An aspartate in a loop, with glutamates close by, is the most distinctive residue of the site considered here, on the putative Se/S carrier protein-like domain-containing protein from Cetobacterium. The binder is a nanobody, and every edit is made on it. All structures are modelled, and all effects on binding are predicted from those models rather than measured.

Target sequence: MNQEIFLLLAAESTHLVMKIEKILLDNNLVVRVIPLPTELKATCGLSVKCNMEDLEIIKKLLKENEVQVDFYKGSKIGFKKEFELLTF

Starting nanobody, numbered sequentially along the chain: EVKLVESGGGLVQPGGSLRLSCAASGFLSNVDGMGWYRQTPGKQRDLVADIRIKGRALYGDSVKGRFTISRDNTKNTVYLQMNSLKPEDTAVYYCARTIRTGDFTKYYWGQGTQVTVSS

Computed backbone of the complex, before any changes:
Amino acid sequence: MNQEIFLLLAAESTHLVMKIEKILLDNNLVVRVIPLPTELKATCGLSVKCNMEDLEIIKKLLKENEVQVDFYKGSKIGFKKEFELLTF
Amino acid sequence: EVKLVESGGGLVQPGGSLRLSCAASGFLSNVDGMGWYRQTPGKQRDLVADIRIKGRALYGDSVKGRFTISRDNTKNTVYLQMNSLKPEDTAVYYCARTIRTGDFTKYYWGQGTQVTVSS
Repeated sequence: MNQEIFLLLAAESTHLVMKIEKILLDNNLVVRVIPLPTELKATCGLSVKCNMEDLEIIKKLLKENEVQVDFYKGSKIGFKKEFELLTF
Repeated sequence: EVKLVESGGGLVQPGGSLRLSCAASGFLSNVDGMGWYRQTPGKQRDLVADIRIKGRALYGDSVKGRFTISRDNTKNTVYLQMNSLKPEDTAVYYCARTIRTGDFTKYYWGQGTQVTVSS
């Protein structure tokens, strides 16, 4: 596939990123902690990259654990990255 | 190729019950989750219930307390018990299996079974 689609969770603190990572790993979901893409903010930060296919499961897990983060649909073609804020 | 075979849909009166079944016709390695989704015309497919191989069952808000997902590992089958059915539960119900290999996730889908709740 020429285009990569993924889920990105933008968290405001390292503590929240670590909490999200643990929740998702405990449920055997694919998780990568990566730097927050510069396309979203000018500051350095952390984010959680997940498979887009797991969106509904992740939404329910984070809601049950009272975790609030911004969800983005990320798309990458070559070197270009685009992000769309998801609303529920 | 392994196929998911759904059964148990149909027409039922409000307040009634149905039990959906979904069996795999072969072995799928690295199954990570088993679930049910539903779709009404003009809407996106919604999570109804998911049972994680590791972890707990998850339910959509509108069905929690009325629907129960369960599995029979000896038959590689997942079930959805639907009680206290409402007209709003009318939809095509799809079963799913989640396969995870390394960083990749693939969903296998059944062809769907119609559930209609009508007076």

## Variant 1: L58Y

The L58Y variant is predicted to bind more weakly than the starting sequence, which remains the working design. An aromatic ring replaces a CDR2 leucine, but neither version docks reliably enough to show why this matters.

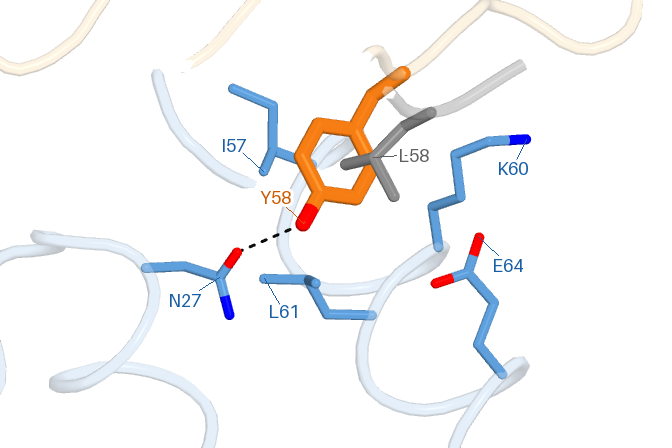
L58Y, with the old side chain gray, the new one orange and target N27, I57, K60, L61 and E64 blue. Throughout, dashed lines are the polar contacts of just the one model drawn; the text follows the consensus of the predictions, so the two can differ.

## Variant 2: D32E/G55Q/Y107D

The model says D32E/G55Q/Y107D weakens the interface. These edits span all three CDRs and add negative charge, but with the binder's placement uncertain, no contact accounts for the decline.

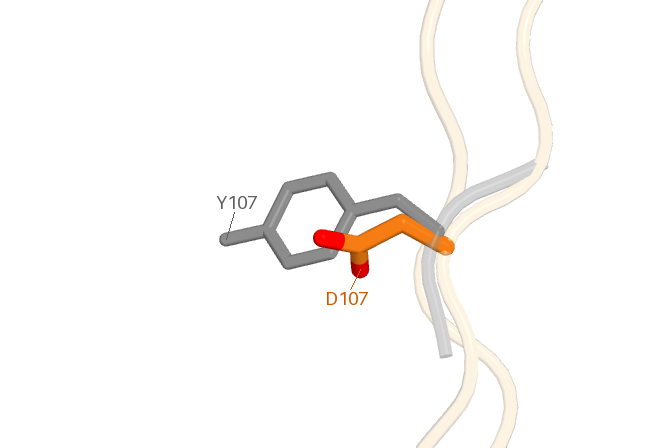
Y107D, with the old binder overlaid on the new pose and no target residue near enough to draw.

## Variant 3: L58H

With L58H applied, binding is expected to fall. The docking remains unresolved, although the results with histidine and tyrosine together suggest that this position prefers an aliphatic side chain.

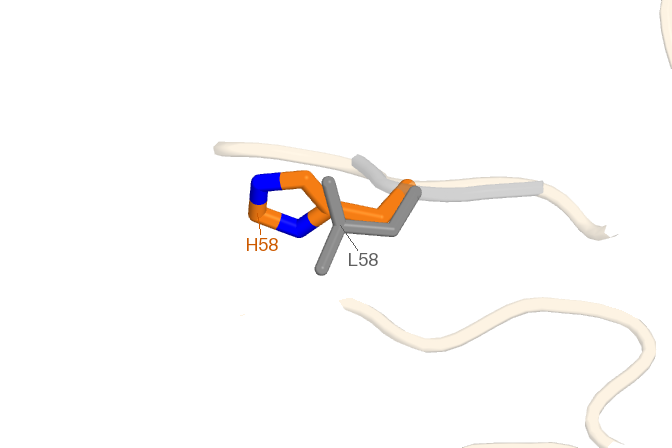
L58H, with the old binder overlaid on the new pose and no target residue in range.

## Variant 4: R52L/L58H/D103T

Carrying R52L/L58H/D103T, the binder underperforms the working design in predicted binding. CDR2 and CDR3 each lose a charge, and no dependable contacts emerge. L58H is unfavorable alone, so its companions cannot be judged.

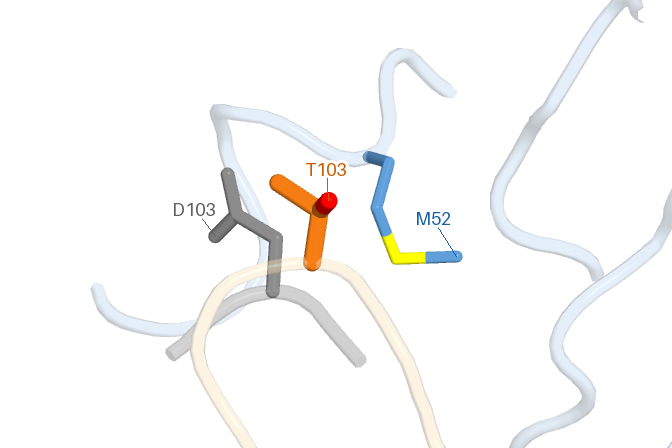
D103T near target M52, with the old binder overlaid on the new pose.

## Variant 5: R52K/D103R/F104L

In the R52K/D103R/F104L variant, modelled recognition of the target is poorer. CDR2 keeps its positive charge, while CDR3 reverses a charge and loses a ring. The complex is too uncertain to interpret.

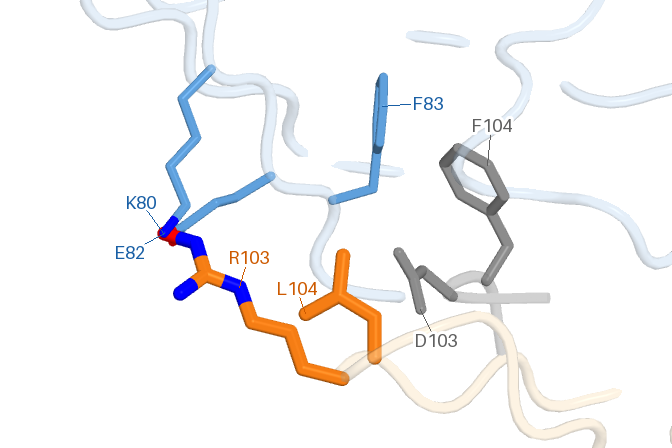
D103R/F104L near target K80, E82 and F83, with the old binder overlaid on the new pose.

## Variant 6: D103K

For D103K, computed binding is weaker than that of the working design. This CDR3 charge reversal is thus unfavorable by itself, though no settled binding mode explains it.

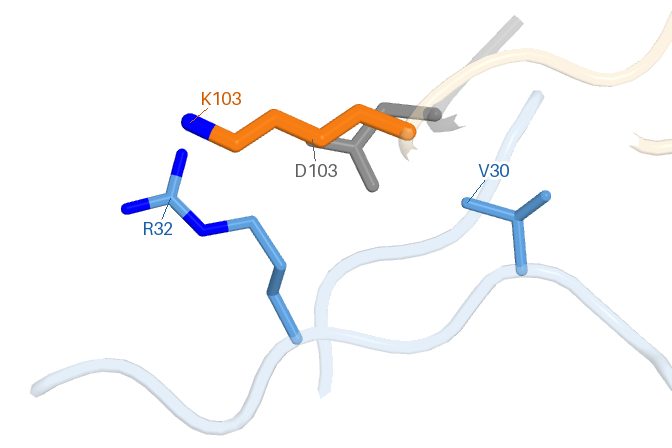
D103K with target V30 and R32.

## Variant 7: D32V/R56K/F104K

According to the model, D32V/R56K/F104K greatly strengthens the interface, and a defined binding mode appears. In CDR1, V32 rests against target N28. In CDR2, K56 lies along target L61 and forms a salt bridge with target E64, an arrangement suited to lysine's hydrocarbon stem and charged tip. In CDR3, K104 only grazes target V30 and N51.

No edit can be credited separately, and all three enter the working design.

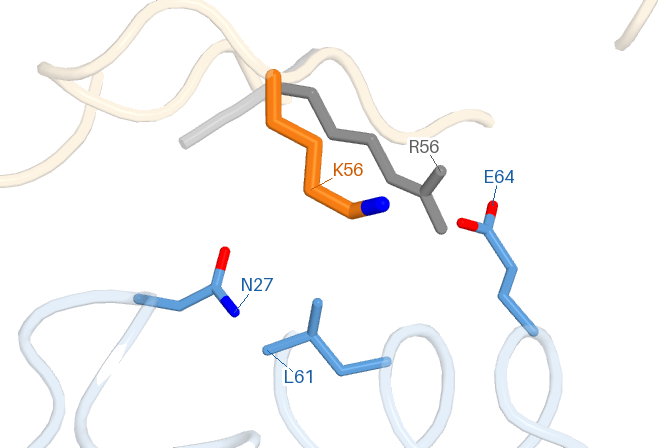
R56K with target N27, L61 and E64.

## Variant 8: T105I

With T105I applied, predicted binding is reduced. The CDR3 threonine hydrogen-bonds to target N51 and D54, whereas isoleucine merely presses against target V30 and D54. Binder K56 also loses contact with target L61. The missing hydroxyl is a plausible cause, and threonine stays.

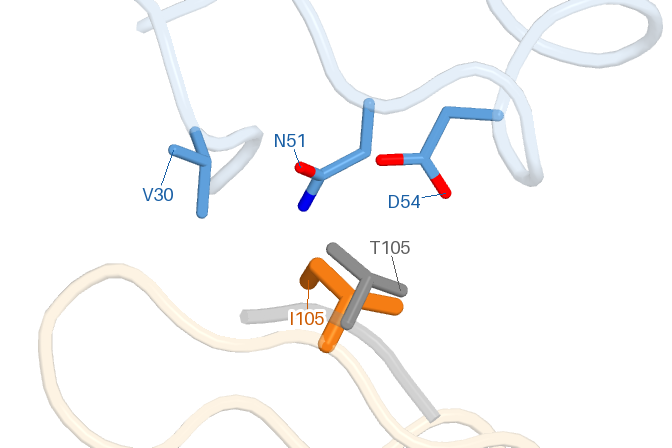
T105I with target V30, N51 and D54.

## Variant 9: Y107R

The binder carrying Y107R roughly matches the working design in modelled binding. In CDR3, arginine preserves tyrosine's hydrogen bond to the backbone of target E53 and replaces the one to target D54 with a salt bridge. Packing against target E53 passes to binder T105. The changes appear to balance, and tyrosine is retained.

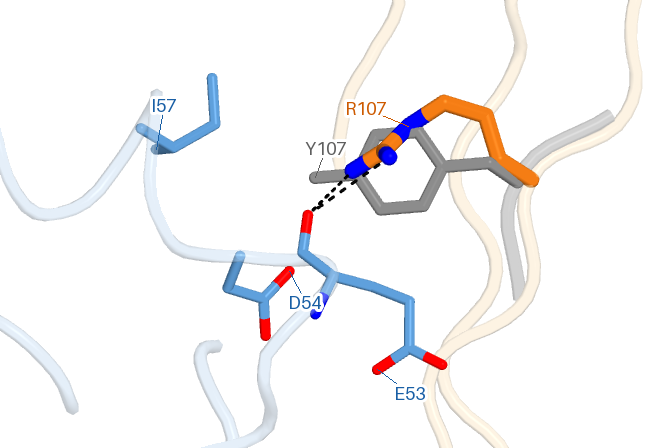
Y107R with target E53, D54 and I57.

## Variant 10: K54H

In the K54H variant, predicted recognition is about the same. The CDR2 lysine skims target D26 and N28, while histidine sits against target N27 and hydrogen-bonds to it. The closer contact brings no evident benefit, and the edit is not kept.

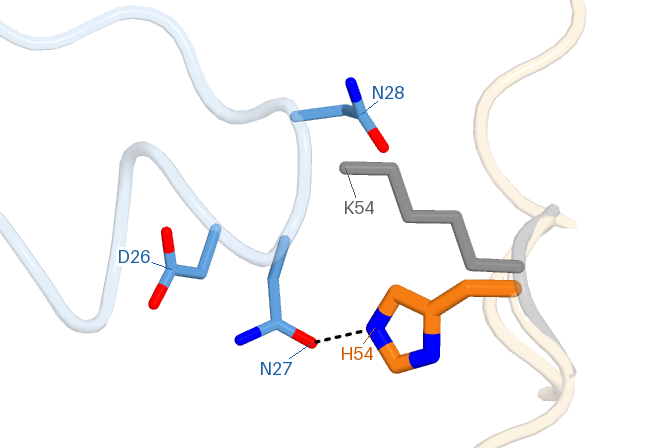
K54H with target D26, N27 and N28.

## Variant 11: R52Y/K54N/R100F

For R52Y/K54N/R100F, computed binding is far weaker than that of the working design, and the docking becomes unreliable. Before the edits, binder R52 contacts target N27 and hydrogen-bonds to its backbone, while binder R100 bonds to the backbone of target L29. Losing these bonds, or three positive charges near an acidic surface, may be responsible.

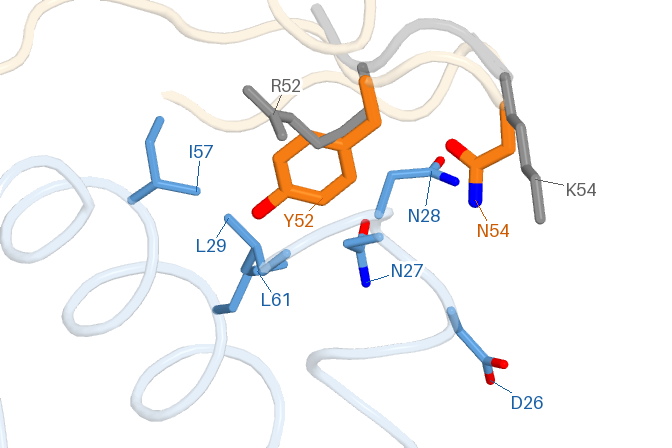
R52Y/K54N overlaid on the earlier design's pose, with target D26, N27, N28, L29, I57 and L61.

## Variant 12: Y59E

The model says Y59E leaves the interface essentially intact. Either residue at this CDR2 position hydrogen-bonds to target K60 through its own backbone, which probably explains the tolerance. The working design keeps tyrosine.

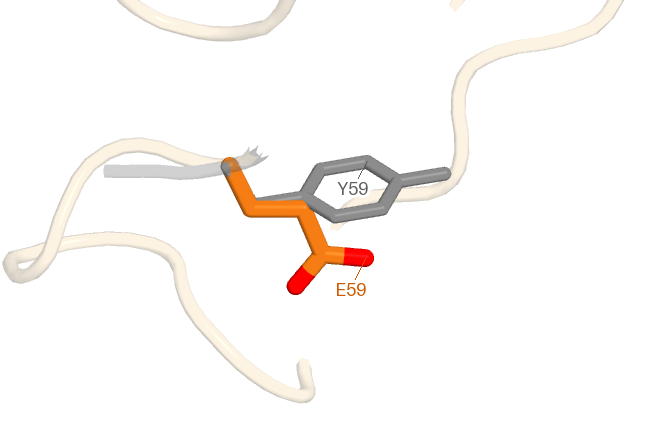
Y59E, with no target residue close enough to draw.

## Variant 13: R52N/K56R/T105A

With R52N/K56R/T105A applied, binding is expected to drop sharply, and the binder no longer has a clear placement. Asparagine may be too short to reach target N27, arginine may fit target L61 and E64 less well than lysine, and alanine offers target N51 and D54 no hydroxyl. These effects cannot be separated.

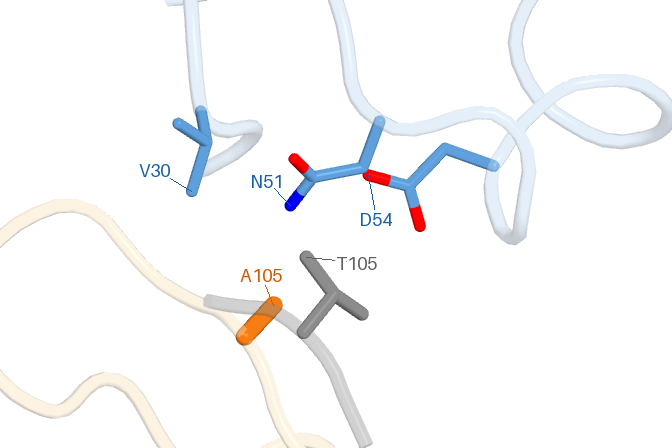
T105A with target V30, N51 and D54.

## Variant 14: R52N/K54S/Y107K

Carrying R52N/K54S/Y107K, the binder falls far short of the working design in predicted binding. Its orientation becomes uncertain, so the former contacts with target N27, E53 and D54 cannot be traced. Binder positions 54 and 107 each tolerate another substitution, which points to R52N without isolating it.

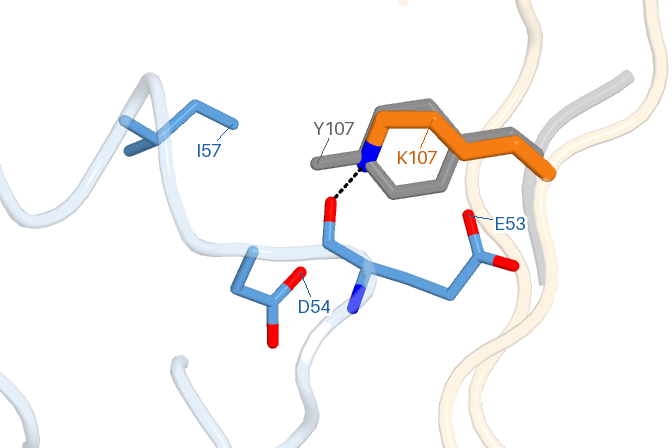
Y107K with target E53, D54 and I57.

## Variant 15: V32Y/R52L/D103K

In the V32Y/R52L/D103K variant, modelled recognition is much poorer, with no trustworthy docking. Tyrosine may crowd target N28, and leucine cannot reproduce arginine's hydrogen bond to target N27. D103K, already unfavorable in the starting sequence, alters a residue whose backbone bonds to target N51. Any of these could contribute.

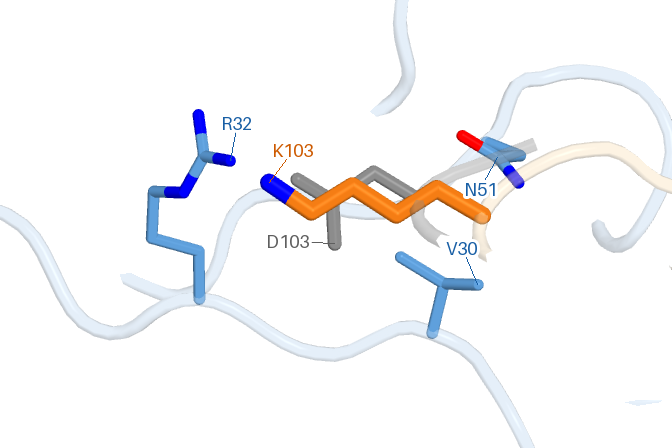
D103K with target V30, R32 and N51.

## Variant 16: R100A

The R100A variant is predicted to bind more strongly than the working design, and replaces it. The CDR3 arginine hydrogen-bonds to the backbone of target L29 and leans on target V30, which alanine only brushes. Lost contacts do not explain a gain, but arginine may be costly to immobilize and strip of water here.

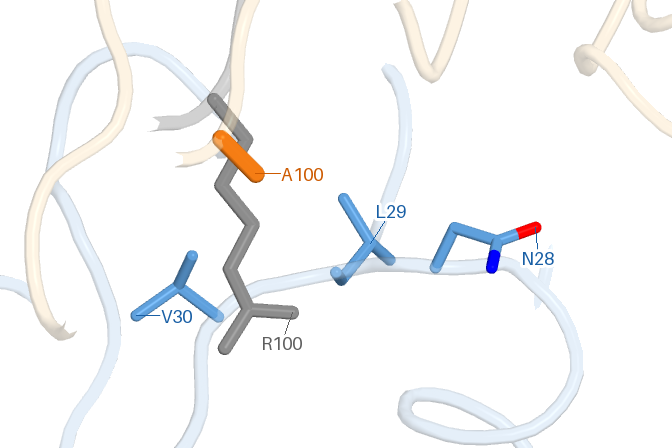
R100A with target N28, L29 and V30.

## Variant 17: T98S

The model says T98S strengthens the interface, and the edit is carried forward. The CDR3 threonine scarcely reaches target D54, and serine makes no persistent target contact. Binder T105 loses a hydrogen bond to target N51, as does binder Y107 to the backbone of target E53. The contacts leave the improvement unexplained; removing a methyl group may let the loop settle differently.

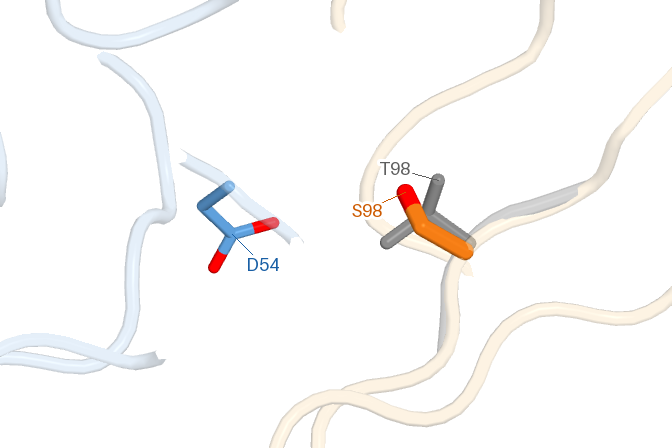
T98S with target D54.

## Variant 18: T105H

With T105H applied, predicted binding is greatly reduced. Like threonine, histidine contacts and hydrogen-bonds to target N51 and D54, and it also reaches target V30. However, the backbones of binder Y59 and D103 lose their bonds to target K60 and N51, respectively. The larger ring may shift the binder as a whole, and the edit is dropped.

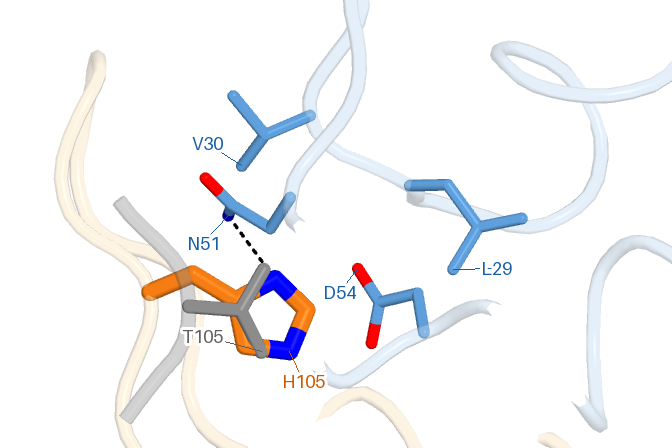
T105H with target L29, V30, N51 and D54.

## What the predictions favor

The best design carries D32V/R56K/T98S/R100A/F104K. It is predicted to bind far better than the start, with moderate confidence in the modelled interface.

Final sequence: EVKLVESGGGLVQPGGSLRLSCAASGFLSNVVGMGWYRQTPGKQRDLVADIRIKGKALYGDSVKGRFTISRDNTKNTVYLQMNSLKPEDTAVYYCARSIATGDKTKYYWGQGTQVTVSS

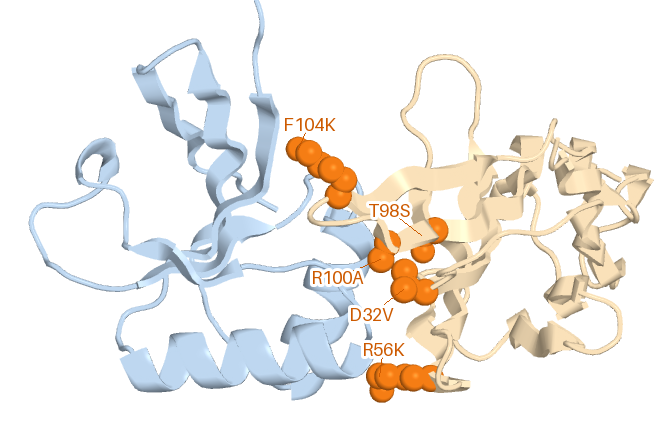
The final complex, with the target pale blue, the binder pale orange and side chains that differ from the start as orange spheres.

Along the target's helical surface, the predictions favor aliphatic packing bordered by salt bridges. Binder L47, D50 and L58 gather around target I57, and binder L58 and K56 cover target L61. Binder K56 pairs with target E64, and binder D61 with target K60 and K63. Nearby, binder V32 and I53 meet target N28, while binder R52 supplies a long hydrogen-bond donor to the backbone of target N27. Every variant replacing that arginine fares worse, although none changes it alone.

At the target loop bearing N51, E53 and D54, the predictions favor a small hydroxyl side chain at binder position 105 and a donor such as tyrosine or arginine at 107. Binder D103 is best retained, and small residues do better at binder positions 98 and 100. Binder positions 54 and 59 tolerate the single edits tried.

The binder changes that the predictions disfavor are larger side chains at 105, lysine at 103, rings at 58 (tested only before a binding mode emerges) and, less certainly, loss of R52.